The target is a DUF1659 domain-containing protein from Eubacteriales.

Target sequence: MAVMSTAKDSIMVVTLQVGLSQLGAPVLRQRSHANVVVAAPDQDVFDVANALYALQQYPVTEVRRDNRFELVNIA

Starting antibody Fv, numbered sequentially along each chain: VH: QVQLVQSGAEVKKPGASVKVSCKASGYTFLFYHIEWVRQAPRQGLEWMGEIAPNIGNTRLNQKFKDRVTMTRDTSTSTVYMELSSLRSEDTAVYYCARESFLGYFEYWGQGTLVTVSS VL: DIVMTQTPLSLSVTPGQPASISCRSSQSLVDDYGSNSLTWYLHKPGQPPQLLIYEASNRYSGVPDRFSGSGSGTDFTLKISRVEAEDVGVYYCMQDDADSATFGGGTKVEIK

This is the structural model for those sequences.
């Protein structure tokens, strides 16, 4: 049995806090950025996410990385 | 008041390049992404890409990726869109727009007509 | 690539009557927090596009309350409760995902 995992792409998802609800709960929004280099270290992805939003009024509350893989039978 | 003022109309031959400028004023230039959208005659709106002025990073429509370059000059609060290897299909009005942090295009430039003809 | 399909391609409306424009996306536009990244613009001849509705249902500042947006996921609607002469133009929906922004094909609204 021979299955190979090949990394396909990587998406960086940034969560912004854009306000508060009437009840004081955070109001959150997501912005997604495709074409993250698959081999890029997580630290570099995190640093780029924070740099893209560094000077704007809405704080970044989360940086997430979504990776996809293709599984292929190589037997 | 937020303003985006674009460079004037251009006439080009097929195979040439065009560079359209968009000068921003009335807000903090580095805070907001700038988008480029075009409309060919009798066609709809077509997104070309965006630039983040603080670091110069871009996100480009795959259709134009090999022919478009977006740059900015932070000292003049100006972004540029350069489209190379022009074809007659590239005849259009080109707009810059300021993107809100929530992804909608809030303020638009006046548009720049680029005509490509032999 | 997310495809945005608008219907109808054109509308001819008697002043004071309602109008309804549909926008359908090829993929869901809802994020993990229930927000839809769907925007409506009006493009009048000789002017740049102007923002009407963001996040599917929020009227932008200064937009008259006769404009309303609704829908979630893949099906969205822009309604004009009473069309006025100043509402003539081409209406576009737009999505903005990780890779790209995509406009619908447009719906032309005319007064008859």
């Amino acid at each position: 049995m021979a299955v190979m995992s090949t990394a396909k792409d990587s998406i960086m998802v940034v969560t912004l806090q854009v306000g508060l609800s009437q009840l004081g709960a955070p109001v959150l929004r997501q912005r997604s950025h495709a074409n993250v280099v698959v081999a890029a270290p997580d630290q570099d992805v995190f640093d780029v996410a924070n740099a893209l939003y560094a000077l704007q009024q809405y704080p970044v509350t989360e940086v997430r990385r979504d990776n996809r893989f293709e599984l292929v039978n190589i037997a | 008041q937020v303003q985006l003022v674009q460079s004037g109309a251009e006439v080009k031959k097929p195979g040439a390049s065009v560079k359209v400028s968009c000068k921003a004023s009335g807000y903090t230039f580095l805070f907001y992404h700038i988008e480029w959208v075009r409309q060919a005659p009798r066609q709809g709106l077509e997104w070309m890409g965006e630039i983040a002025p603080n670091i110069g990073n871009t996100r480009l429509n795959q259709k134009f990726k090999d022919r478009v370059t977006m740059t900015r000059d932070t000292s003049t609060s100006t972004v540029y869109m350069e489209l190379s290897s022009l074809r007659s299909e590239d005849t259009a009005v080109y707009y810059c727009a300021r993107e809100s942090f929530l992804g909608y295009f809030e303020y638009w430039g006046q548009g720049t007509l680029v005509t490509v003809s032999s | 690539d997310i495809v945005m399909t608008q219907t109808p391609l054109s509308l001819s409306v008697t002043p004071g009557q309602p109008a309804s424009i549909s926008c359908r996306s090829s993929q869901s536009l809802v994020d993990d927090y229930g927000s839809n990244s769907l925007t409506w613009y009006l493009h009048k001849p000789g002017q740049p596009p102007q923002l009407l509705i963001y996040e599917a249902s929020n009227r932008y500042s200064g937009v008259p309350d006769r404009f309303s947006g609704s829908g979630s996921g893949t099906d969205f609607t822009l309604k004009i409760s009473r069309v006025e002469a100043e509402d003539v133009g081409v209406y576009y929906c737009m999505q903005d995902d990780a890779d790209s922004a995509t406009f619908g094909g447009g719906t032309k609204v005319e007064i008859k």

All structures and binding effects here are computed, not measured, and may be mistaken.

Q: Where does the heavy-chain F31→A + light-chain D96→T mutant land relative to the starting design, the initial reference?

A: Above it in predicted binding, so it becomes the reference. The starting design cannot be placed reliably on the target, but the mutant can. Heavy-chain A31 in CDR-H1 rests against target L55, while light-chain T96 in CDR-L3 makes no lasting contact. Removing a bulky ring or a negative charge may ease the fit, though the two effects cannot be separated.

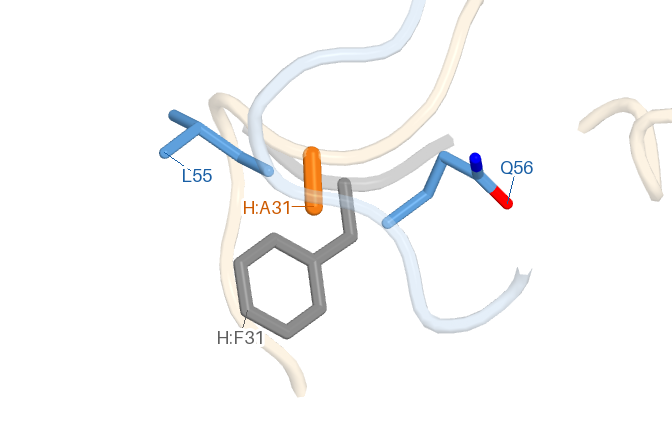
Heavy-chain F31→A is shown near target L55 and Q56, with the old side chain gray, the new one orange and the target residues blue. The close-ups each come from a single predicted structure, whose polar contacts are dashed; the text follows the consensus of the predictions, so the two can differ.

Q: True or false: light-chain D31→N + S35→D weakens predicted binding.

A: True, by a large margin, and the reference stays. In CDR-L1, light-chain D31 hydrogen-bonds to the backbone of target Q30, and light-chain S35 to target R29. The mutant has no dependable binding mode, which suggests that one or both substitutions disturb the loop's polar fit to this target strand.

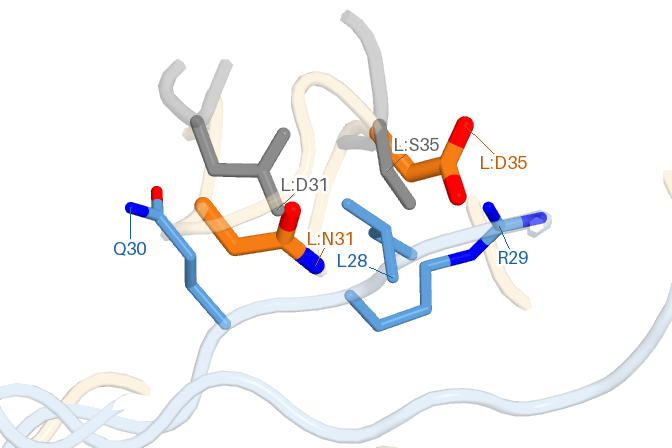
Light-chain D31→N + S35→D is overlaid on the reference pose beside target L28, R29 and Q30.

Q: Does light-chain D31→E + E55→Y reduce the modelled affinity?

A: Yes, modelled affinity seems to decrease, so neither substitution is kept. Light-chain E55 in CDR-L2 forms a salt bridge with target R29, whereas the neutral tyrosine only grazes target V18 and R29. The longer light-chain E31 pairs with that arginine instead, giving up aspartate's bond to the target Q30 backbone. The antibody shifts, gaining some contacts and losing others, so a salt bridge from a new position appears not to replace the original arrangement.

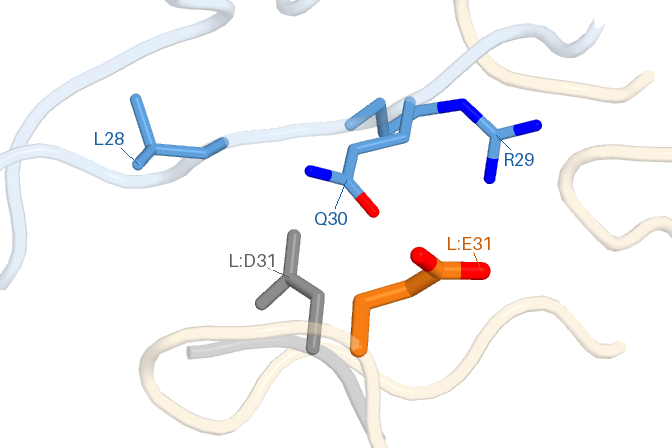
Light-chain D31→E is shown by target L28, R29 and Q30, with the reference overlaid on the mutant's pose.

Q: Is the heavy-chain L102→Y + light-chain A98→Y mutant worth pursuing for binding?

A: No, it is predicted to bind worse and is set aside. Heavy-chain L102 in CDR-H3 lies against target R29 and Y58. Light-chain A98 in CDR-L3 nestles against target S32, H33 and A34, sharing a backbone hydrogen bond with the last. With both tyrosines the pose becomes uncertain, perhaps because at least one site lacks room for a ring.

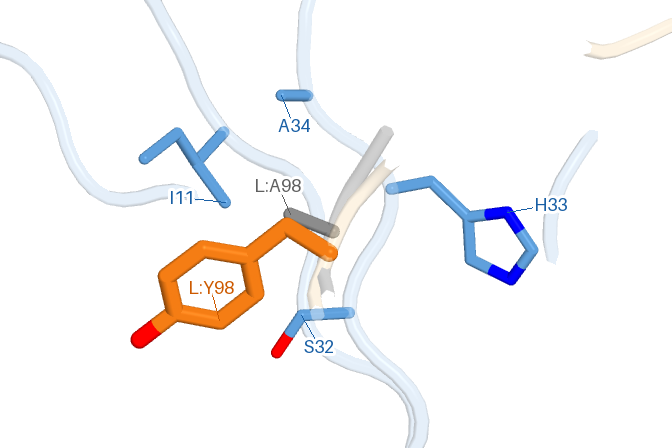
Light-chain A98→Y is shown with target I11, S32, H33 and A34.

Q: How does light-chain Y33→V + E55→S compare with the reference?

A: It falls below in the prediction, and the reference holds. The ring of light-chain Y33 in CDR-L1 covers target T15, L28 and Q30, and light-chain E55 pairs with target R29. Valine offers less surface and serine no charge. Either loss could explain why the mutant finds no convincing placement.

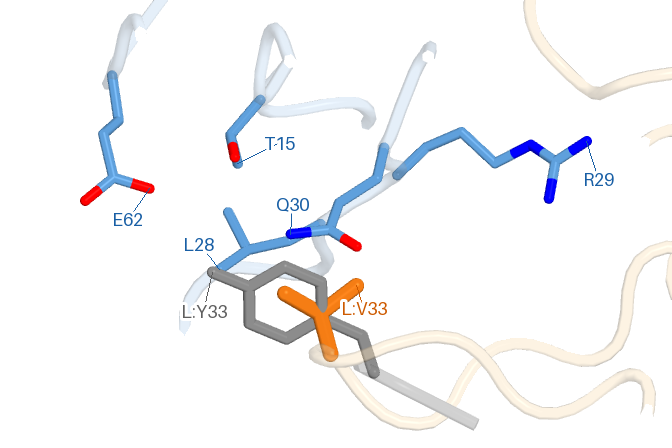
Light-chain Y33→V is shown among target T15, L28, R29, Q30 and E62.

Q: True or false: heavy-chain F101→Q is expected to make the antibody a weaker binder.

A: False, it is expected to bind more strongly and becomes the reference. The CDR-H3 phenylalanine sits against target Y53, Q56 and Y58, with its backbone hydrogen-bonded to target R31. Glutamine preserves all of this, reaches target L16 and adds hydrogen bonds to the backbone of target Q57 and Y58. Heavy-chain H33 also gains a bond to target Q56. The amide probably helps by satisfying backbone groups that a phenyl ring cannot, while still filling the space.

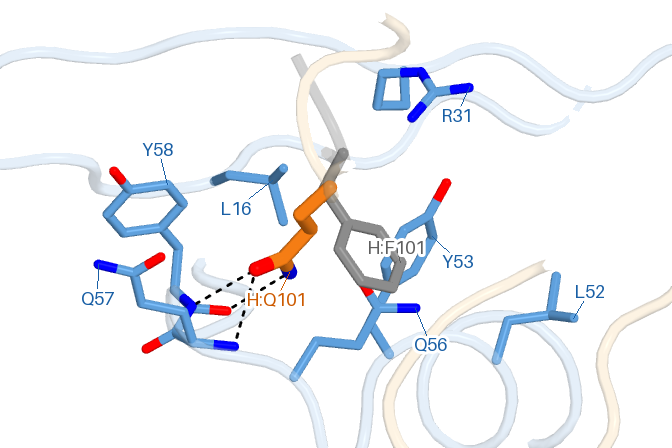
Heavy-chain F101→Q is shown with target L16, R31, L52, Y53, Q56, Q57 and Y58.

Q: Does light-chain D32→E + Y33→L lower the computed affinity?

A: No, computed affinity seems steady, and the reference is retained. Like the aspartate, light-chain E32 hydrogen-bonds to target Q30 and forms a salt bridge with target R64, though its own backbone bond is lost. Light-chain L33 still covers target L28, R29 and Q30 but misses T15, and neighboring light-chain D31 lets go of target Q30. Preserving the charge and a sizeable hydrophobic side chain may be enough here.

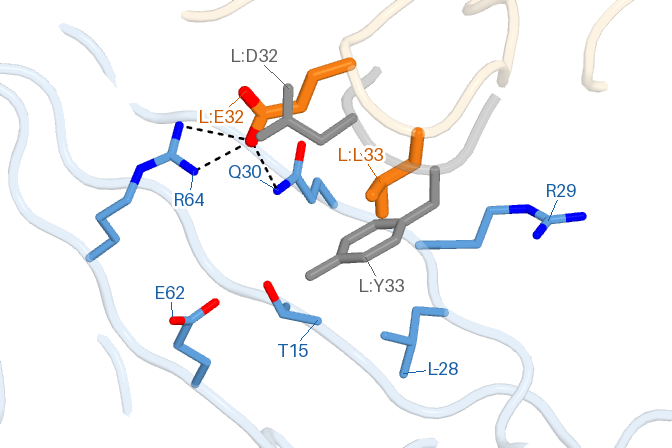
Light-chain D32→E + Y33→L is shown with target T15, L28, R29, Q30, E62 and R64.

Q: Is heavy-chain N57→M + light-chain D97→N worth taking further?

A: Yes, it is modelled to bind better, and both substitutions carry forward. In CDR-H2, heavy-chain N57 hardly reaches V48 and L52 on the target helix, whereas methionine packs against both. Light-chain position 97 only brushes target S32 before and after. Nearby, light-chain D99 gains a hydrogen bond to target N35 as light-chain A98 releases target S32 and A34. Covering the nonpolar helix face is a plausible benefit, but the CDR-L3 change may contribute too.

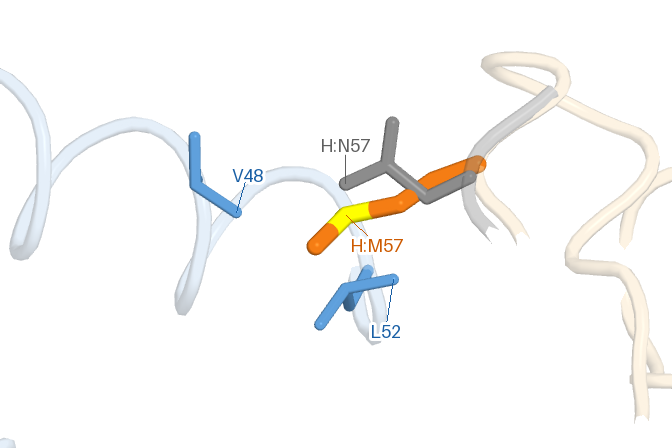
Heavy-chain N57→M is shown beside target V48 and L52.

Q: Where does light-chain Y33→P + G34→D land relative to the reference?

A: Below it in computed binding, so it is dropped. Proline loses the tyrosine's contacts with target T15, L28, R29 and Q30, and the new aspartate only skims target Q30. Light-chain D31 and D32 also lose hydrogen bonds to that glutamine, although light-chain A98 regains contacts. Adding a rigid proline and removing a flexible glycine may distort CDR-L1.

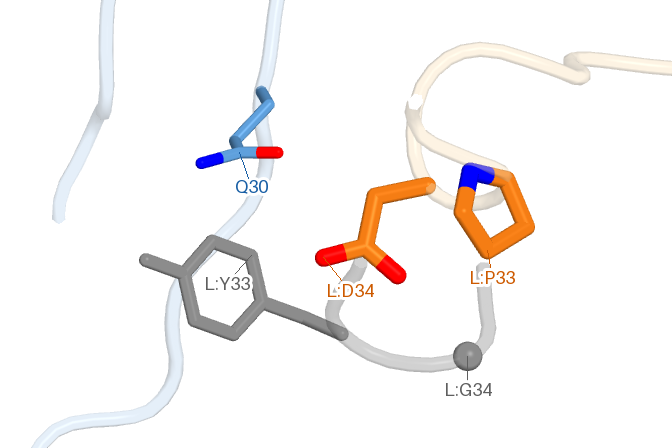
Light-chain Y33→P + G34→D is shown near target Q30, with the reference overlaid on the mutant's pose.

Q: True or false: heavy-chain H33→D + E99→D weakens binding in the model.

A: True, modelled binding weakens, and the reference stands. Heavy-chain H33 in CDR-H1 hydrogen-bonds to target Q56 and the backbone of target L52, and aspartate keeps only the former bond. In CDR-H3, shortening heavy-chain E99 breaks its salt bridge with target R31. Both replacements seem to lack reach, but this pair alone cannot show which loss matters.

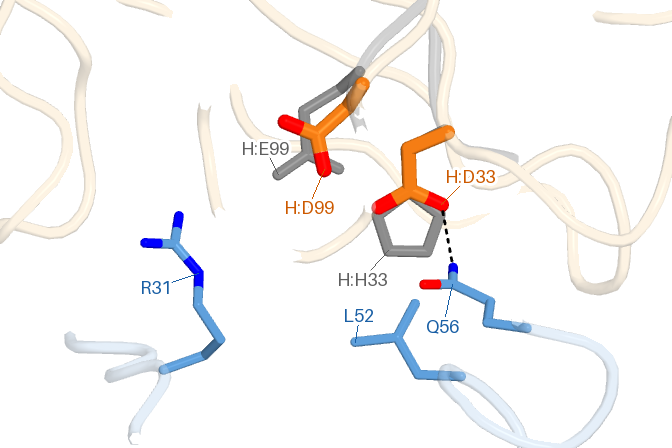
Heavy-chain H33→D + E99→D is shown with target R31, L52 and Q56.

Q: Does light-chain D31→N + D99→L reduce the predicted affinity?

A: Yes, predicted affinity seems to fall, and neither is adopted. Light-chain N31 still touches target Q30 but no longer bonds to its backbone. In CDR-L3, light-chain L99 stays against target A34 but cannot make aspartate's hydrogen bond to target N35. The bond from light-chain S35 to target R29 also goes. Packing alone apparently does not make up for these polar links.

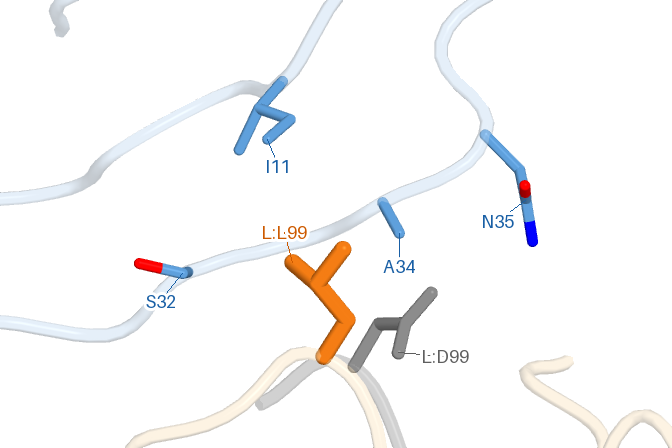
Light-chain D99→L is shown near target I11, S32, A34 and N35.

Q: Is the heavy-chain E99→N mutant worth pursuing?

A: Not for binding, which is predicted to be about the same, so the glutamate stays. Asparagine gives up the salt bridge with target R31, and heavy-chain Q101 loses its backbone bond to that arginine. However, light-chain S37 and T96 now hydrogen-bond to it, and the like charge of heavy-chain R59 is no longer close by. The salt bridge seems replaceable when its surroundings compensate.

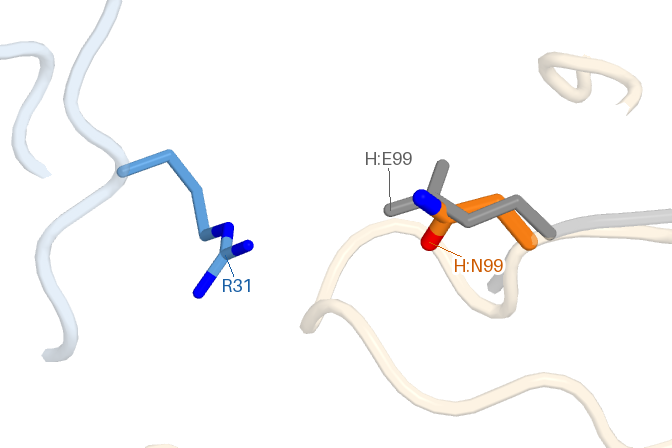
Heavy-chain E99→N is shown beside target R31.

Q: Where does heavy-chain H33→D alone stand against the reference?

A: Below it in predicted binding, so the histidine remains. Aspartate loses the hydrogen bonds to target L52 and Q56, and heavy-chain I55 and M57 slip off target A51 and V48, respectively. A new bond from heavy-chain N54 to the target L52 backbone does not appear to compensate. Histidine probably helps seat the heavy chain on the helix, and its loss could account for the earlier result with heavy-chain H33→D + E99→D.

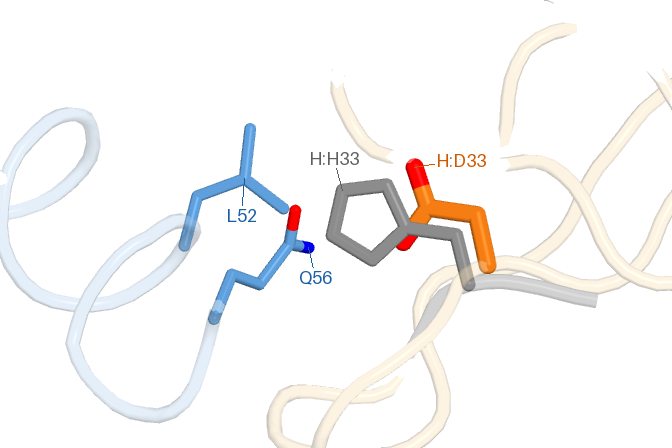
Heavy-chain H33→D is shown with target L52 and Q56.

Q: True or false: heavy-chain Y32→H + S100→D is computed to weaken binding.

A: False, computed binding strengthens, and this mutant becomes the reference. Heavy-chain position 32 in CDR-H1 only grazes target Q56 with either side chain. In CDR-H3, heavy-chain S100 brushes target R31, and aspartate brushes target R31 and Q57, while heavy-chain L102 loses contact with target V18. These contacts do not explain the gain, though longer-range attraction between the aspartate and the arginine is possible.

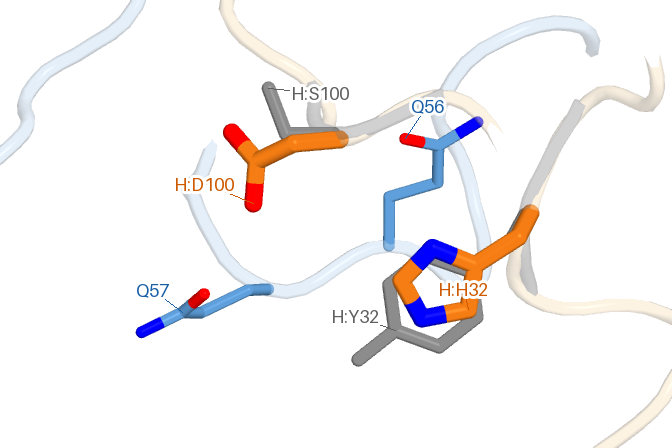
Heavy-chain Y32→H + S100→D is shown near target Q56 and Q57.

Q: Does light-chain Y33→G + S35→D lower the expected affinity?

A: Yes, expected affinity seems to drop, leaving the reference in place. Glycine trades the ring's broad coverage of target T15, L28, R29 and Q30 for a faint touch on target L28. Light-chain D35 turns serine's hydrogen bond with target R29 into a salt bridge. The lost packing may outweigh that pairing, but the aspartate could itself be costly in an already acidic loop, since both mutants carrying it fare worse.

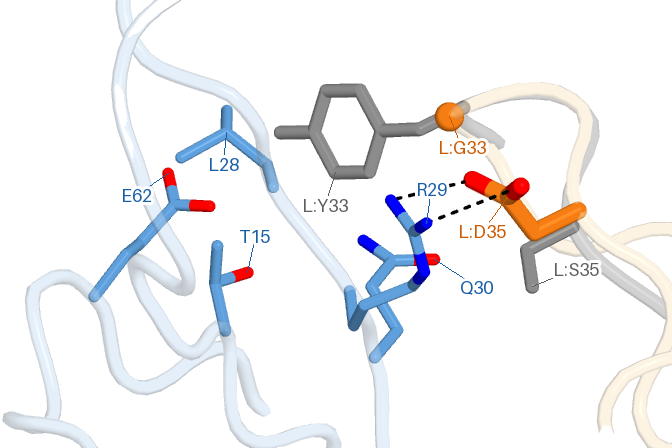
Light-chain Y33→G + S35→D is shown with target T15, L28, R29, Q30 and E62.

Q: Is light-chain S35→G + T96→S worth taking further?

A: Not for binding, which barely moves in the prediction, so the reference is kept. Glycine loses serine's hydrogen bond to target R29, and light-chain E55 packs less closely on that arginine. Light-chain position 96 only skims target R31 either way. The serine's bond therefore looks dispensable.

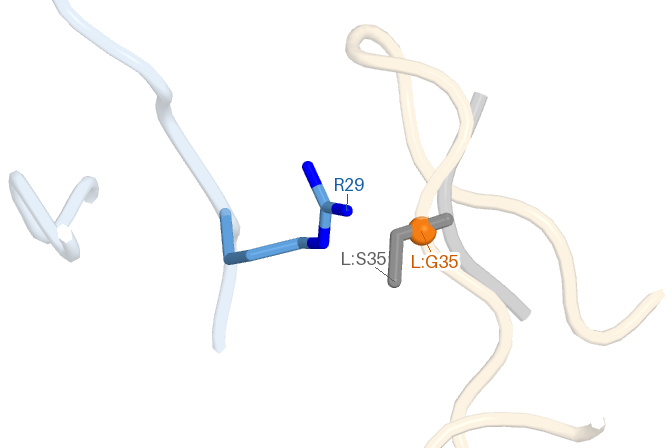
Light-chain S35→G is shown beside target R29.

The best design overall combines heavy-chain F31→A + Y32→H + N57→M + S100→D + F101→Q with light-chain D96→T + D97→N. It is predicted to bind far better than the start, with moderate confidence in the modelled interface.

Its sequence: VH: QVQLVQSGAEVKKPGASVKVSCKASGYTFLAHHIEWVRQAPRQGLEWMGEIAPNIGMTRLNQKFKDRVTMTRDTSTSTVYMELSSLRSEDTAVYYCAREDQLGYFEYWGQGTLVTVSS VL: DIVMTQTPLSLSVTPGQPASISCRSSQSLVDDYGSNSLTWYLHKPGQPPQLLIYEASNRYSGVPDRFSGSGSGTDFTLKISRVEAEDVGVYYCMQTNADSATFGGGTKVEIK

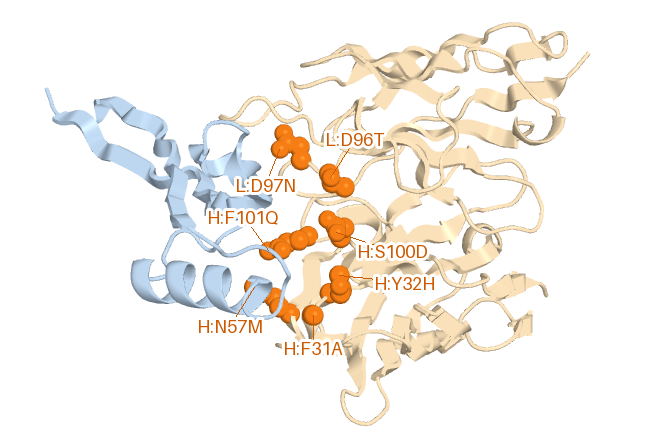
The whole final complex is shown with the target pale blue, the antibody pale orange and the side chains that differ from the start as orange spheres.

The predictions favor a binder that holds both the target helix and the strand around target R29 and Q30. On the helix side, they favor nonpolar heavy-chain residues, with I55 and M57 over target V48, A51 and L52, and a small A31 by target L55. The clearest evidence, from single substitutions, supports side chains that both pack and hydrogen-bond to the target backbone: heavy-chain H33 at target L52, and heavy-chain Q101 at target Q57 and Y58.

Along the strand, where the evidence comes from paired substitutions, they favor aspartate at light-chain 31, acids at light-chain 32 and 55 facing target R64 and R29, and tyrosine or leucine at light-chain 33. Light-chain D99 adds a polar link to target N35, while heavy-chain 99 tolerates asparagine and light-chain 35 glycine. The predictions argue against aspartate at heavy-chain 33 and, less directly, against small residues or proline at light-chain 33, extra aspartates in CDR-L1, and tyrosines together at heavy-chain 102 and light-chain 98.